Designing a minibinder for a Chlorobium YbjN domain-containing protein

This site on the YbjN domain-containing protein from Chlorobium mixes aromatic and other nonpolar side chains with charges of both signs, spread over strands and loops. A binder has to cover the greasy surface while accommodating polar groups that are otherwise comfortable in water.

The target sequence was: MLREYFPDGSIETLEQNGDYRLSANLIIDDRVYWLSIESHEITEWLLVYLYPPFMVPAAKYAEASTLFNTINDRYSYPGRLTVSDDGGICYKQILDMEGIEPSMRMLRNMVDSARKLFENHAEAIRRVSSDYRRGAKIVCLC

The starting design, a 65-residue helical minibinder, was: MKEKNFSEKEDAQAFFMWRRLRQLMPGEEGLEKADEIFEKMLDQAESLEELEEIFRSYLKENFGR

Modelled complex:
């Protein structure tokens, strides 16, 4: 089912508990994003994570944190935009699926909502971000 | 270290592998070690396909992934 929607995706077992992750690329504004969909058997959680190909530099961490909180607070996206301690950006949506099977339409809607957030706030997010694409060299955010 | 001739898509894949490794190794010391380990993988690999193989093997051996 998911493979038909994301033919370029890969599936892996996360832990030895029957948990699964589908990883795929998503093109947004001509940039490659990483989509991760996880199904956790023990908690029965469904996770949709979307990662941009850029990060928040240390100098902009406070500004980005404020911006992301504003986006999360003022708009009705079903997930939330986060920045981690190292400047990593992630859109996260987690659903407790106890006793429910997700449909492909539900999954499509979750992914579309993540895409819309990055599309709608592209300029603001880019102002607090830096691109790390440099010939496969990973450059520190200094 | 030698610079690789990766396409834009391949750069993104390498970037996301690096981010995943950092997620598995949190904390200031963990992040520094993750960066060191990933740099060695990049130096060793001659292509993205080889980088993915080295990366996947490392995750399986060290994190059961």
């Amino acid at each position: 089912m998911l493979r038909e929607y994301f033919p370029d995706g890969s599936i892996e077992t996360l832990e030895q508990n029957g948990d699964y992750r589908l990883s795929a690329n998503l093109i947004i504004d001509d940039r490659v994003y990483w989509l991760s969909i996880e199904s956790h058997e023990i908690t029965e959680w469904l996770l949709v994570y979307l990662y941009p190909p850029f990060m928040v530099p240390a100098a902009k961490y406070a500004e980005a944190s404020t911006l992301f909180n504003t986006i999360n607070d003022r708009y009705s996206y079903p997930g939330r935009l986060t920045v981690s301690d190292d400047g990593g950006i992630c859109y996260k949506q987690i659903l407790d699926m106890e006793g429910i099977e997700p449909s492909m339409r539900m999954l499509r809607n979750m992914v579309d909502s993540a895409r819309k957030l990055f599309e709608n706030h592209a300029e603001a997010i880019r102002r607090v971000s830096s691109d790390y694409r440099r010939g496969a060299k990973i450059v520190c955010l200094c | 270290m030698k610079e690789k001739n990766f396409s834009e898509k391949e750069d993104a894949q390498a970037f996301f592998m690096w981010r995943r490794l950092r997620q598995l190794m949190p904390g200031e010391e963990g992040l520094e070690k993750a960066d060191e380990i990933f740099e060695k993988m990049l130096d060793q690999a001659e292509s993205l396909e080889e980088l993915e193989e080295i990366f996947r093997s490392y995750l399986k051996e060290n994190f059961g992934r």

All structures here were modeled, so every effect on binding is a prediction rather than a measurement.

The binder initially docked through helix 1. Its Phe15 and Phe16 lay against the target's Pro53 loop and nearby strands, while its Arg19, Arg20 and Arg22 made polar contacts farther along. Each mutant was made from, and compared with, the best design so far.

With Asp11Glu and Gln13Asn, predicted binding was stronger. Binder Asp11 had rested against target Arg133, whereas Glu11 lay against target Tyr132 and formed a salt bridge with Arg134. Asn13 kept the hydrogen bond to target Asn25. The longer acid's reach is the likelier explanation, although the substitutions were not separated. Both were carried forward.

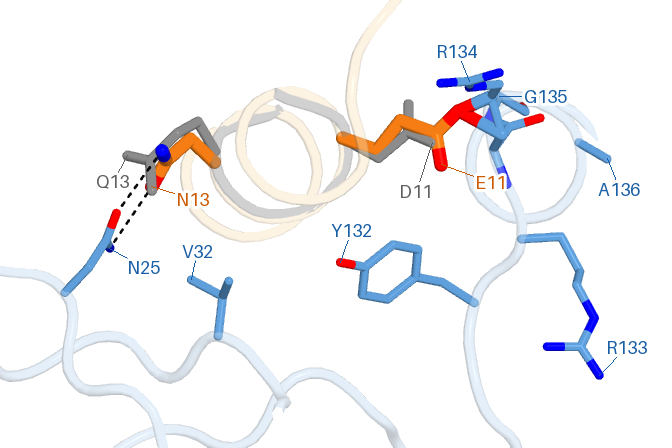
Asp11Glu and Gln13Asn near target Asn25, Tyr132 and Arg134, with old side chains gray, new ones orange and target residues blue. In every panel, a dashed line is a polar contact in that particular model; the text counts only contacts that most of the models share.

Combining Phe16Met, Arg20Val and Glu39Val made predicted binding much weaker. No reliable pose emerged, so only the old contacts offer clues. Binder Phe16 had nestled among target Val32, Tyr33, Trp34, Tyr51, Pro52 and Pro53, a surface that flexible methionine may fill poorly. Valine also could not replace Arg20's salt bridge to target Glu12.

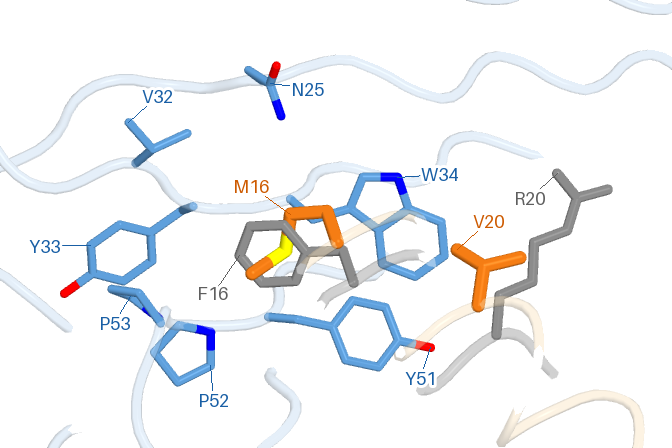
Phe16Met and Arg20Val beside target Val32, Trp34 and Tyr51.

Glu11Asp, Asn13Gln and Glu46Asp were predicted to diminish binding. The shortened Asp11 had no lasting contact, Gln13 still bonded to target Asn25, and binder loop position 46 remained unengaged. This near reversal supports the idea that reach mattered at position 11.

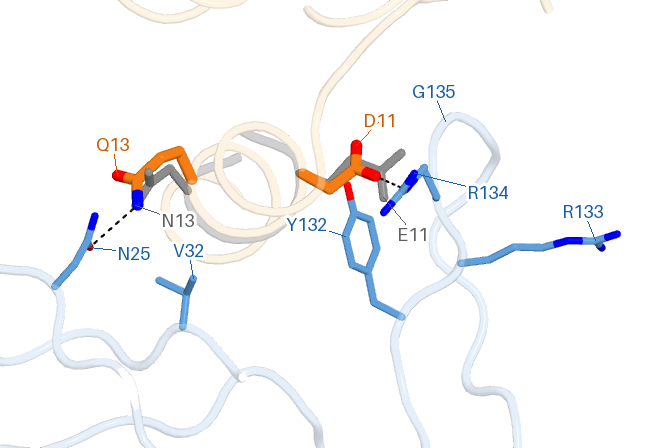
Glu11Asp and Asn13Gln with target Asn25, Tyr132 and Arg134.

For Phe6Trp, Glu11Leu and Ala12Ser, predicted binding was far weaker, and the binder's placement was uncertain. Leucine could not pair with target Arg134, and serine added a hydroxyl where Ala12 had met nonpolar target Val32. Either could have been costly, as could the larger loop residue at binder position 6.

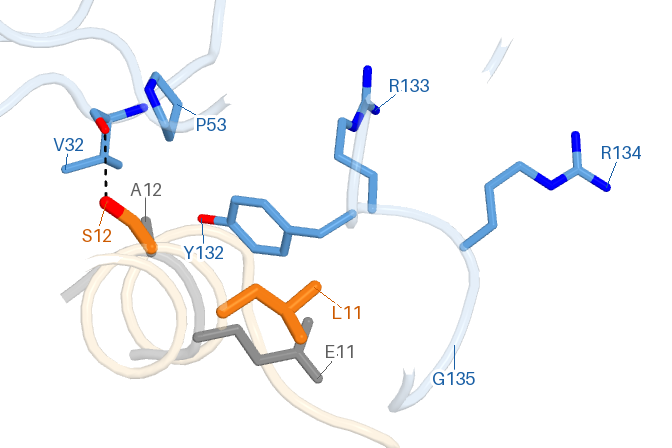
Glu11Leu and Ala12Ser near target Val32, Tyr132 and Arg134.

Lys9Ile, Glu11Gly and Arg20Tyr were predicted to diminish binding sharply, leaving no dependable model of the complex. The side chains that had paired with target Arg134 and Glu12 were gone, and glycine may also have loosened helix 1.

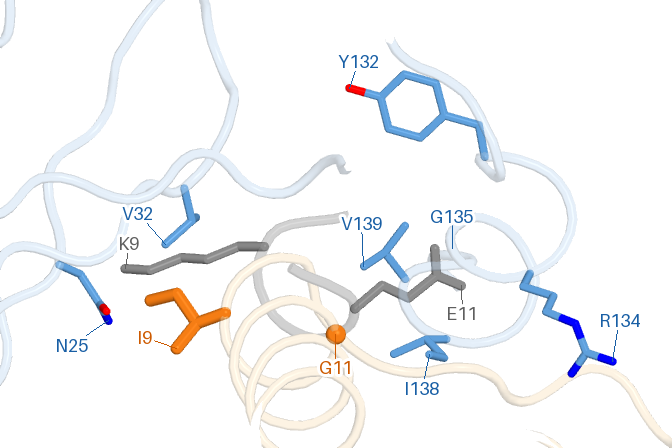
Glu11Gly and Lys9Ile alongside target Asn25, Val32 and Arg134.

The mutant carrying Ala12Glu, Phe15Tyr, Arg22Gln and Leu31Ala had much weaker predicted binding and no trustworthy pose. In the earlier arrangement, Glu12 would bring charge against target Val32, and Tyr15 a hydroxyl toward target Pro53, Phe54 and Met55. Losing binder Arg22's salt bridge to target Asp86 may have added to the cost.

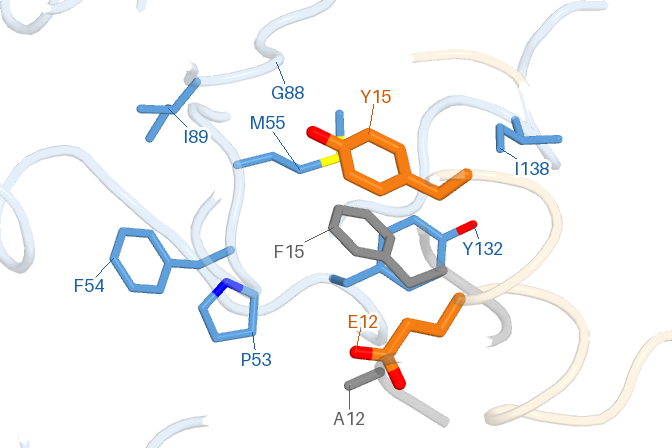
Phe15Tyr and Ala12Glu with target Pro53, Phe54, Met55 and Tyr132.

Ala12Val, Asn13Leu, Phe16Val and Arg19Phe gave weaker predicted binding. The binder adopted a different pose, with Val16 against target Phe6 and Phe19 among target Ile11, Ala24, Leu26, Leu35 and Val111. Arg19's hydrogen bond to the target Ile89 backbone disappeared, as did Asn13's to target Asn25. The greasier helix apparently found another patch without recovering what it had lost.

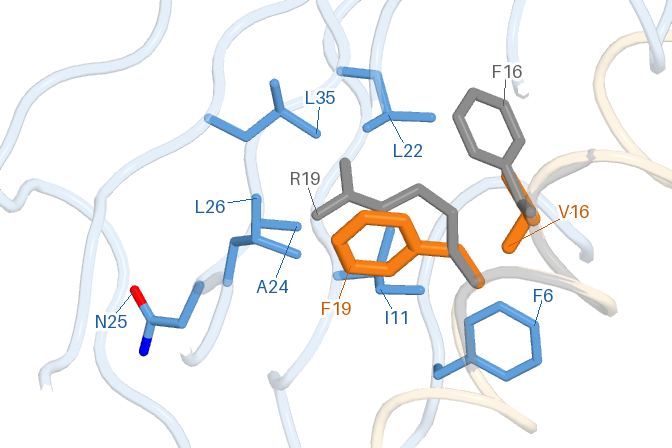
Arg19Phe and Phe16Val near target Phe6, Ile11 and Leu26, with the old binder superimposed on the new pose.

With Ser7Thr, Arg19His, Leu31Ile and Arg65Ser, predicted binding became far weaker, and docking was unresolved. Binder Arg19 had stretched along target Tyr51 and Gly88 to the Ile89 backbone. Histidine is probably too short to do likewise, though the other substitutions may have contributed.

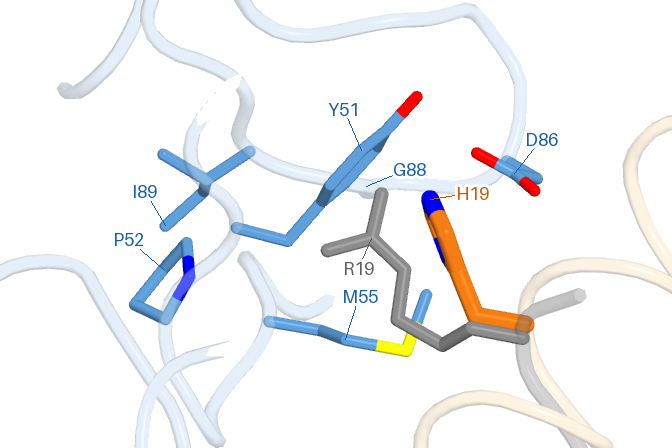
Arg19His beside target Tyr51, Gly88 and Ile89.

Together, Glu8Val and Gly64Ala were predicted to diminish binding greatly, with no convincing pose. Binder Glu8 had only grazed target Arg31, Tyr132 and Arg134, and Gly64 had no persistent partner. The contacts do not explain so large a loss.

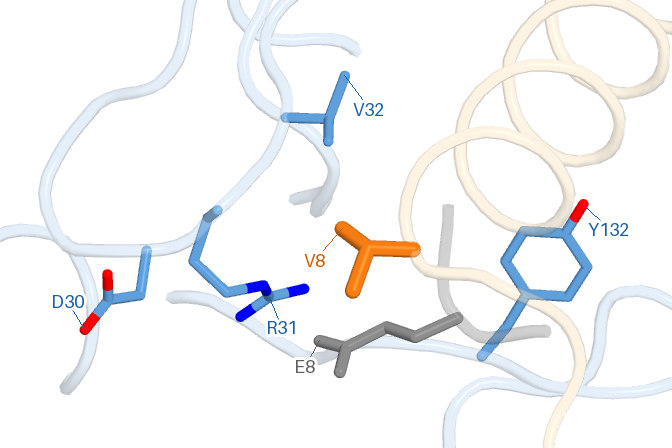
Glu8Val near target Arg31 and Tyr132.

Arg20Glu, Gln23Ile and Arg65Gln were predicted to boost binding. Binder Arg20 and Arg65 had both sat near the like-charged target Arg21. Glu20 now formed a salt bridge with that arginine, giving up target Glu12 while staying against Trp34, and Gln65 removed the other positive charge. Ile23 exchanged a hydrogen bond to target Tyr51 for nonpolar contact with it. Charge matching and packing may both have helped, and all three substitutions were kept.

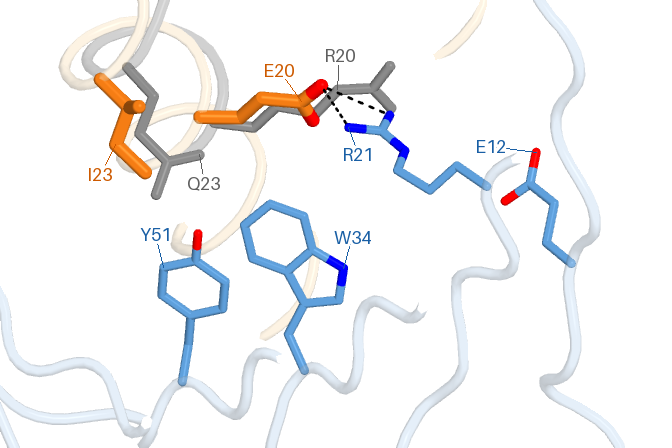
Arg20Glu and Gln23Ile with target Glu12, Arg21, Trp34 and Tyr51.

After Glu11Ala, Glu20Lys and Asp35Leu, predicted binding was much weaker. Lys20 paired with target Glu12 but put positive charge back beside target Arg21. Ala11 still touched target Tyr132, and Leu35 stayed unengaged. Repulsion plausibly contributed, although arginine had been tolerated here earlier. Binder Trp18 and Leu31 also lost their respective contacts with target Met55 and Asp86.

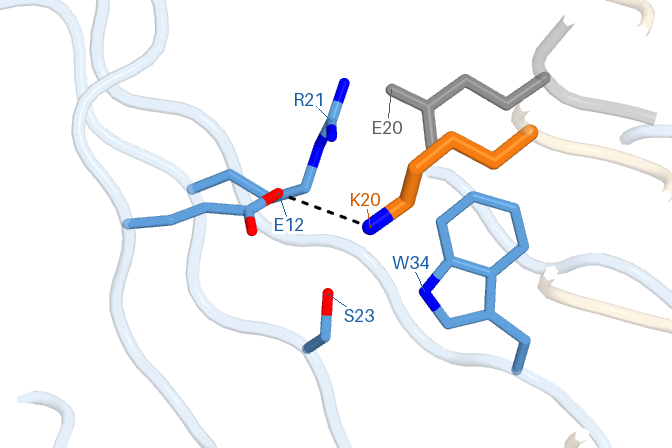
Glu20Lys among target Glu12, Arg21 and Trp34.

Glu11Trp, Phe16His, Arg19His and Gln65Thr left predicted binding far weaker and the pose undetermined. Histidine is smaller and more polar than phenylalanine and shorter than arginine, so it probably served poorly at both binder positions adjoining target Tyr51.

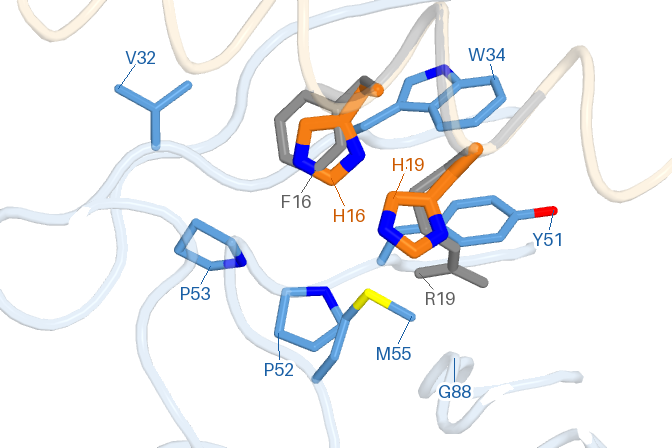
Phe16His and Arg19His overlaid on the earlier pose, near target Trp34, Tyr51 and Gly88.

The pair Ala12Arg and Phe15Ser was predicted to diminish binding severely, and the binder could not be placed reliably. Arginine may have crowded target Val32, while serine would leave much of the target's Pro53 to Met55 loop uncovered.

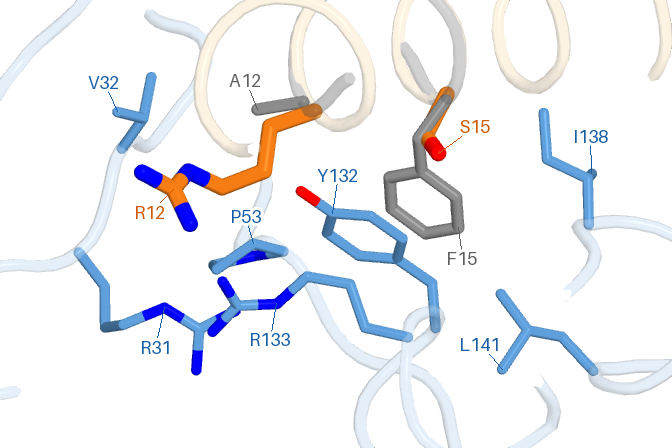
Phe15Ser and Ala12Arg overlaid on the earlier pose, beside target Val32, Pro53 and Tyr132.

For Glu28Lys, Phe38Tyr, Leu48Phe and Glu52Arg, predicted binding was stronger. On helix 2, Phe38 had only brushed target Ile138, whereas Tyr38 settled against it and hydrogen-bonded to the target Ala136 backbone. On helix 3, Arg52 gained a salt bridge to target Glu12. Lys28 and Phe48 made no lasting contact. The pose shifted, bringing binder Phe6 onto target Ala136 and binder Glu11 to target Arg133, at the expense of contacts with target Tyr132 and Arg31. Recruiting the other helices plausibly helped, though no substitution was isolated. All four were retained.

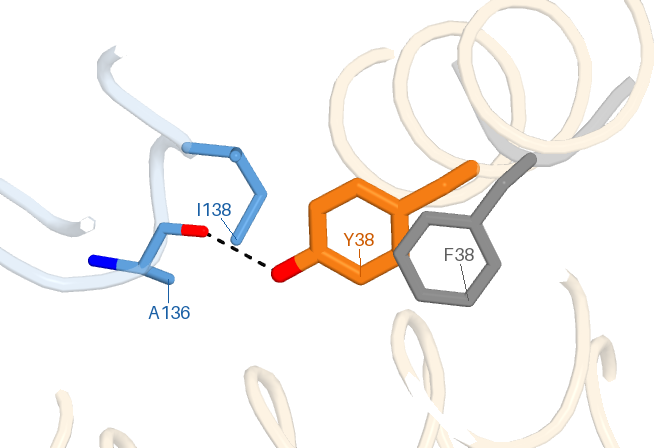
Phe38Tyr with target Ala136 and Ile138.

Phe16Tyr, Trp18Tyr, Arg19Leu and Leu42Pro produced much weaker predicted binding, without a credible pose. Leu19 could not supply arginine's hydrogen bond, and Tyr18 offered a smaller ring to target Met55 and Ile138. Proline may also have disrupted helix 2 where Leu42 had met target Ala136 and Lys137.

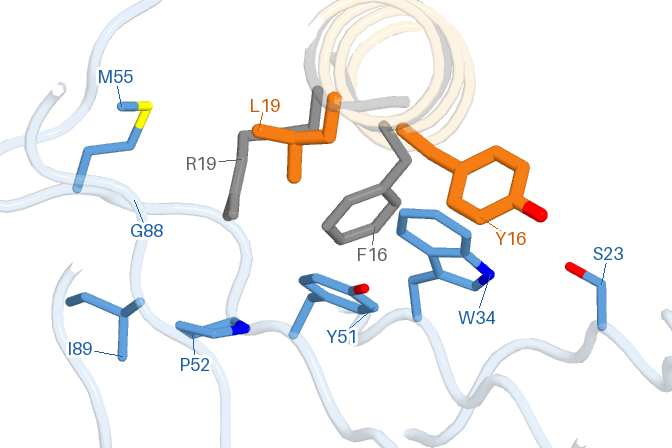
Phe16Tyr and Arg19Leu overlaid on the earlier pose, with target Trp34, Tyr51 and Ile89.

Asn13Tyr, Phe16Met and Leu42Met were predicted to diminish binding markedly, and no clear arrangement emerged. The ring at binder position 16 was again missing, and bulky tyrosine may not have fitted where Asn13 had bonded to target Asn25.

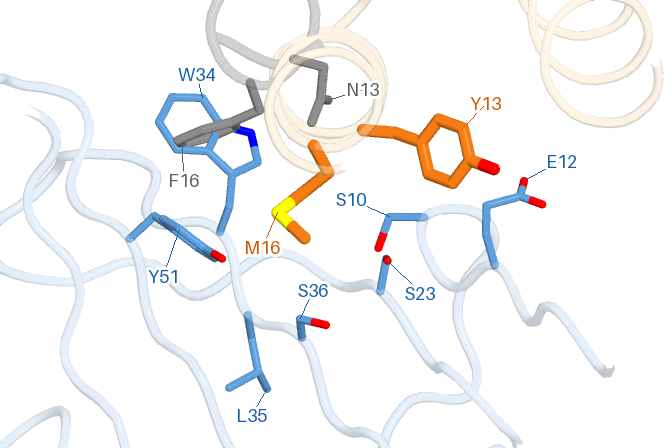
Phe16Met and Asn13Tyr near target Ser23, Trp34 and Tyr51.

With Glu8Met, Arg19Asp and Glu20Ile, predicted binding was far weaker and the docking uncertain. Methionine could not keep binder Glu8's salt bridge to target Arg133, and aspartate lacks Arg19's reach and hydrogen-bond donors. Binder Glu20 by now only leaned on target Trp34, so its part is harder to judge.

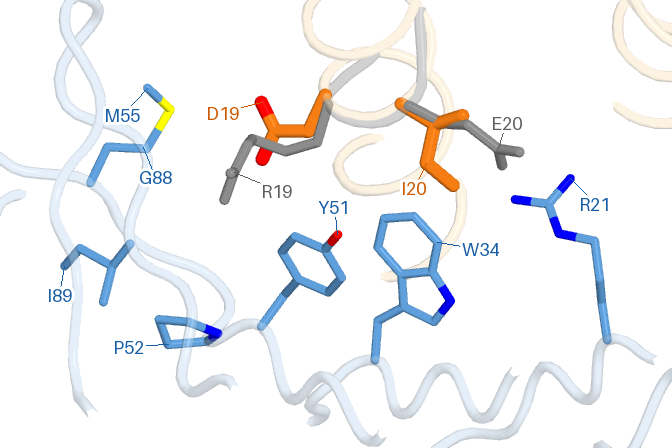
Arg19Asp and Glu20Ile overlaid on the earlier pose, near target Arg21, Trp34, Tyr51 and Ile89.

The best design overall combined Asp11Glu, Gln13Asn, Arg20Glu, Gln23Ile, Glu28Lys, Phe38Tyr, Leu48Phe, Glu52Arg and Arg65Gln. Its predicted binding was much stronger than the starting design's, and its interface was modeled with confidence.

Its sequence was: MKEKNFSEKEEANAFFMWRELRILMPGKEGLEKADEIYEKMLDQAESFEELREIFRSYLKENFGQ

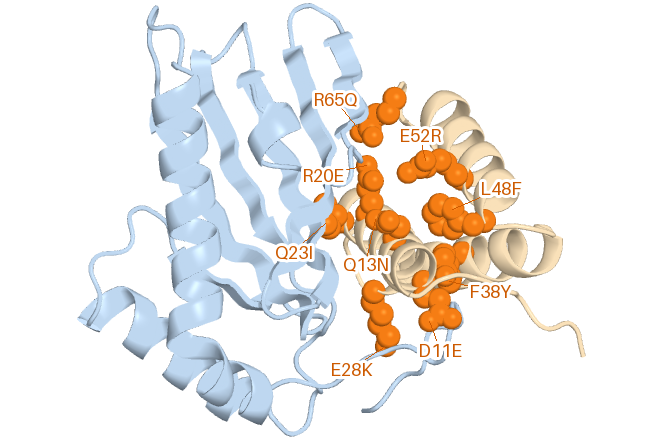
The whole final complex, with the target pale blue, the binder pale orange and side chains that differ from the start as orange spheres.

For this target, the predictions favor a helix 1 with Phe15, Phe16 and Trp18 covering the nonpolar surface, a small Ala12 against target Val32, and a long Arg19 reaching the target Ile89 backbone. Around that center, they favor binder glutamates at 8 and 11 near target Arg133, a hydrogen-bonding amide at 13, Arg22 opposite target Asp86, and a nonpolar Ile23 against target Tyr51. Near target Arg21 they prefer an acid at binder position 20 and a neutral residue at 65, leaving target Glu12 to binder Arg52 and Arg56. Binder Tyr38 and Leu42 extend the interface onto the target loop around Ala136.

The predictions argue against shrinking the central phenylalanines or making them polar, enlarging Ala12, replacing Arg19, stripping the acids from helix 1, or putting glycine or proline into the contacting helices. Because substitutions always came in groups, each single-position preference remains an inference.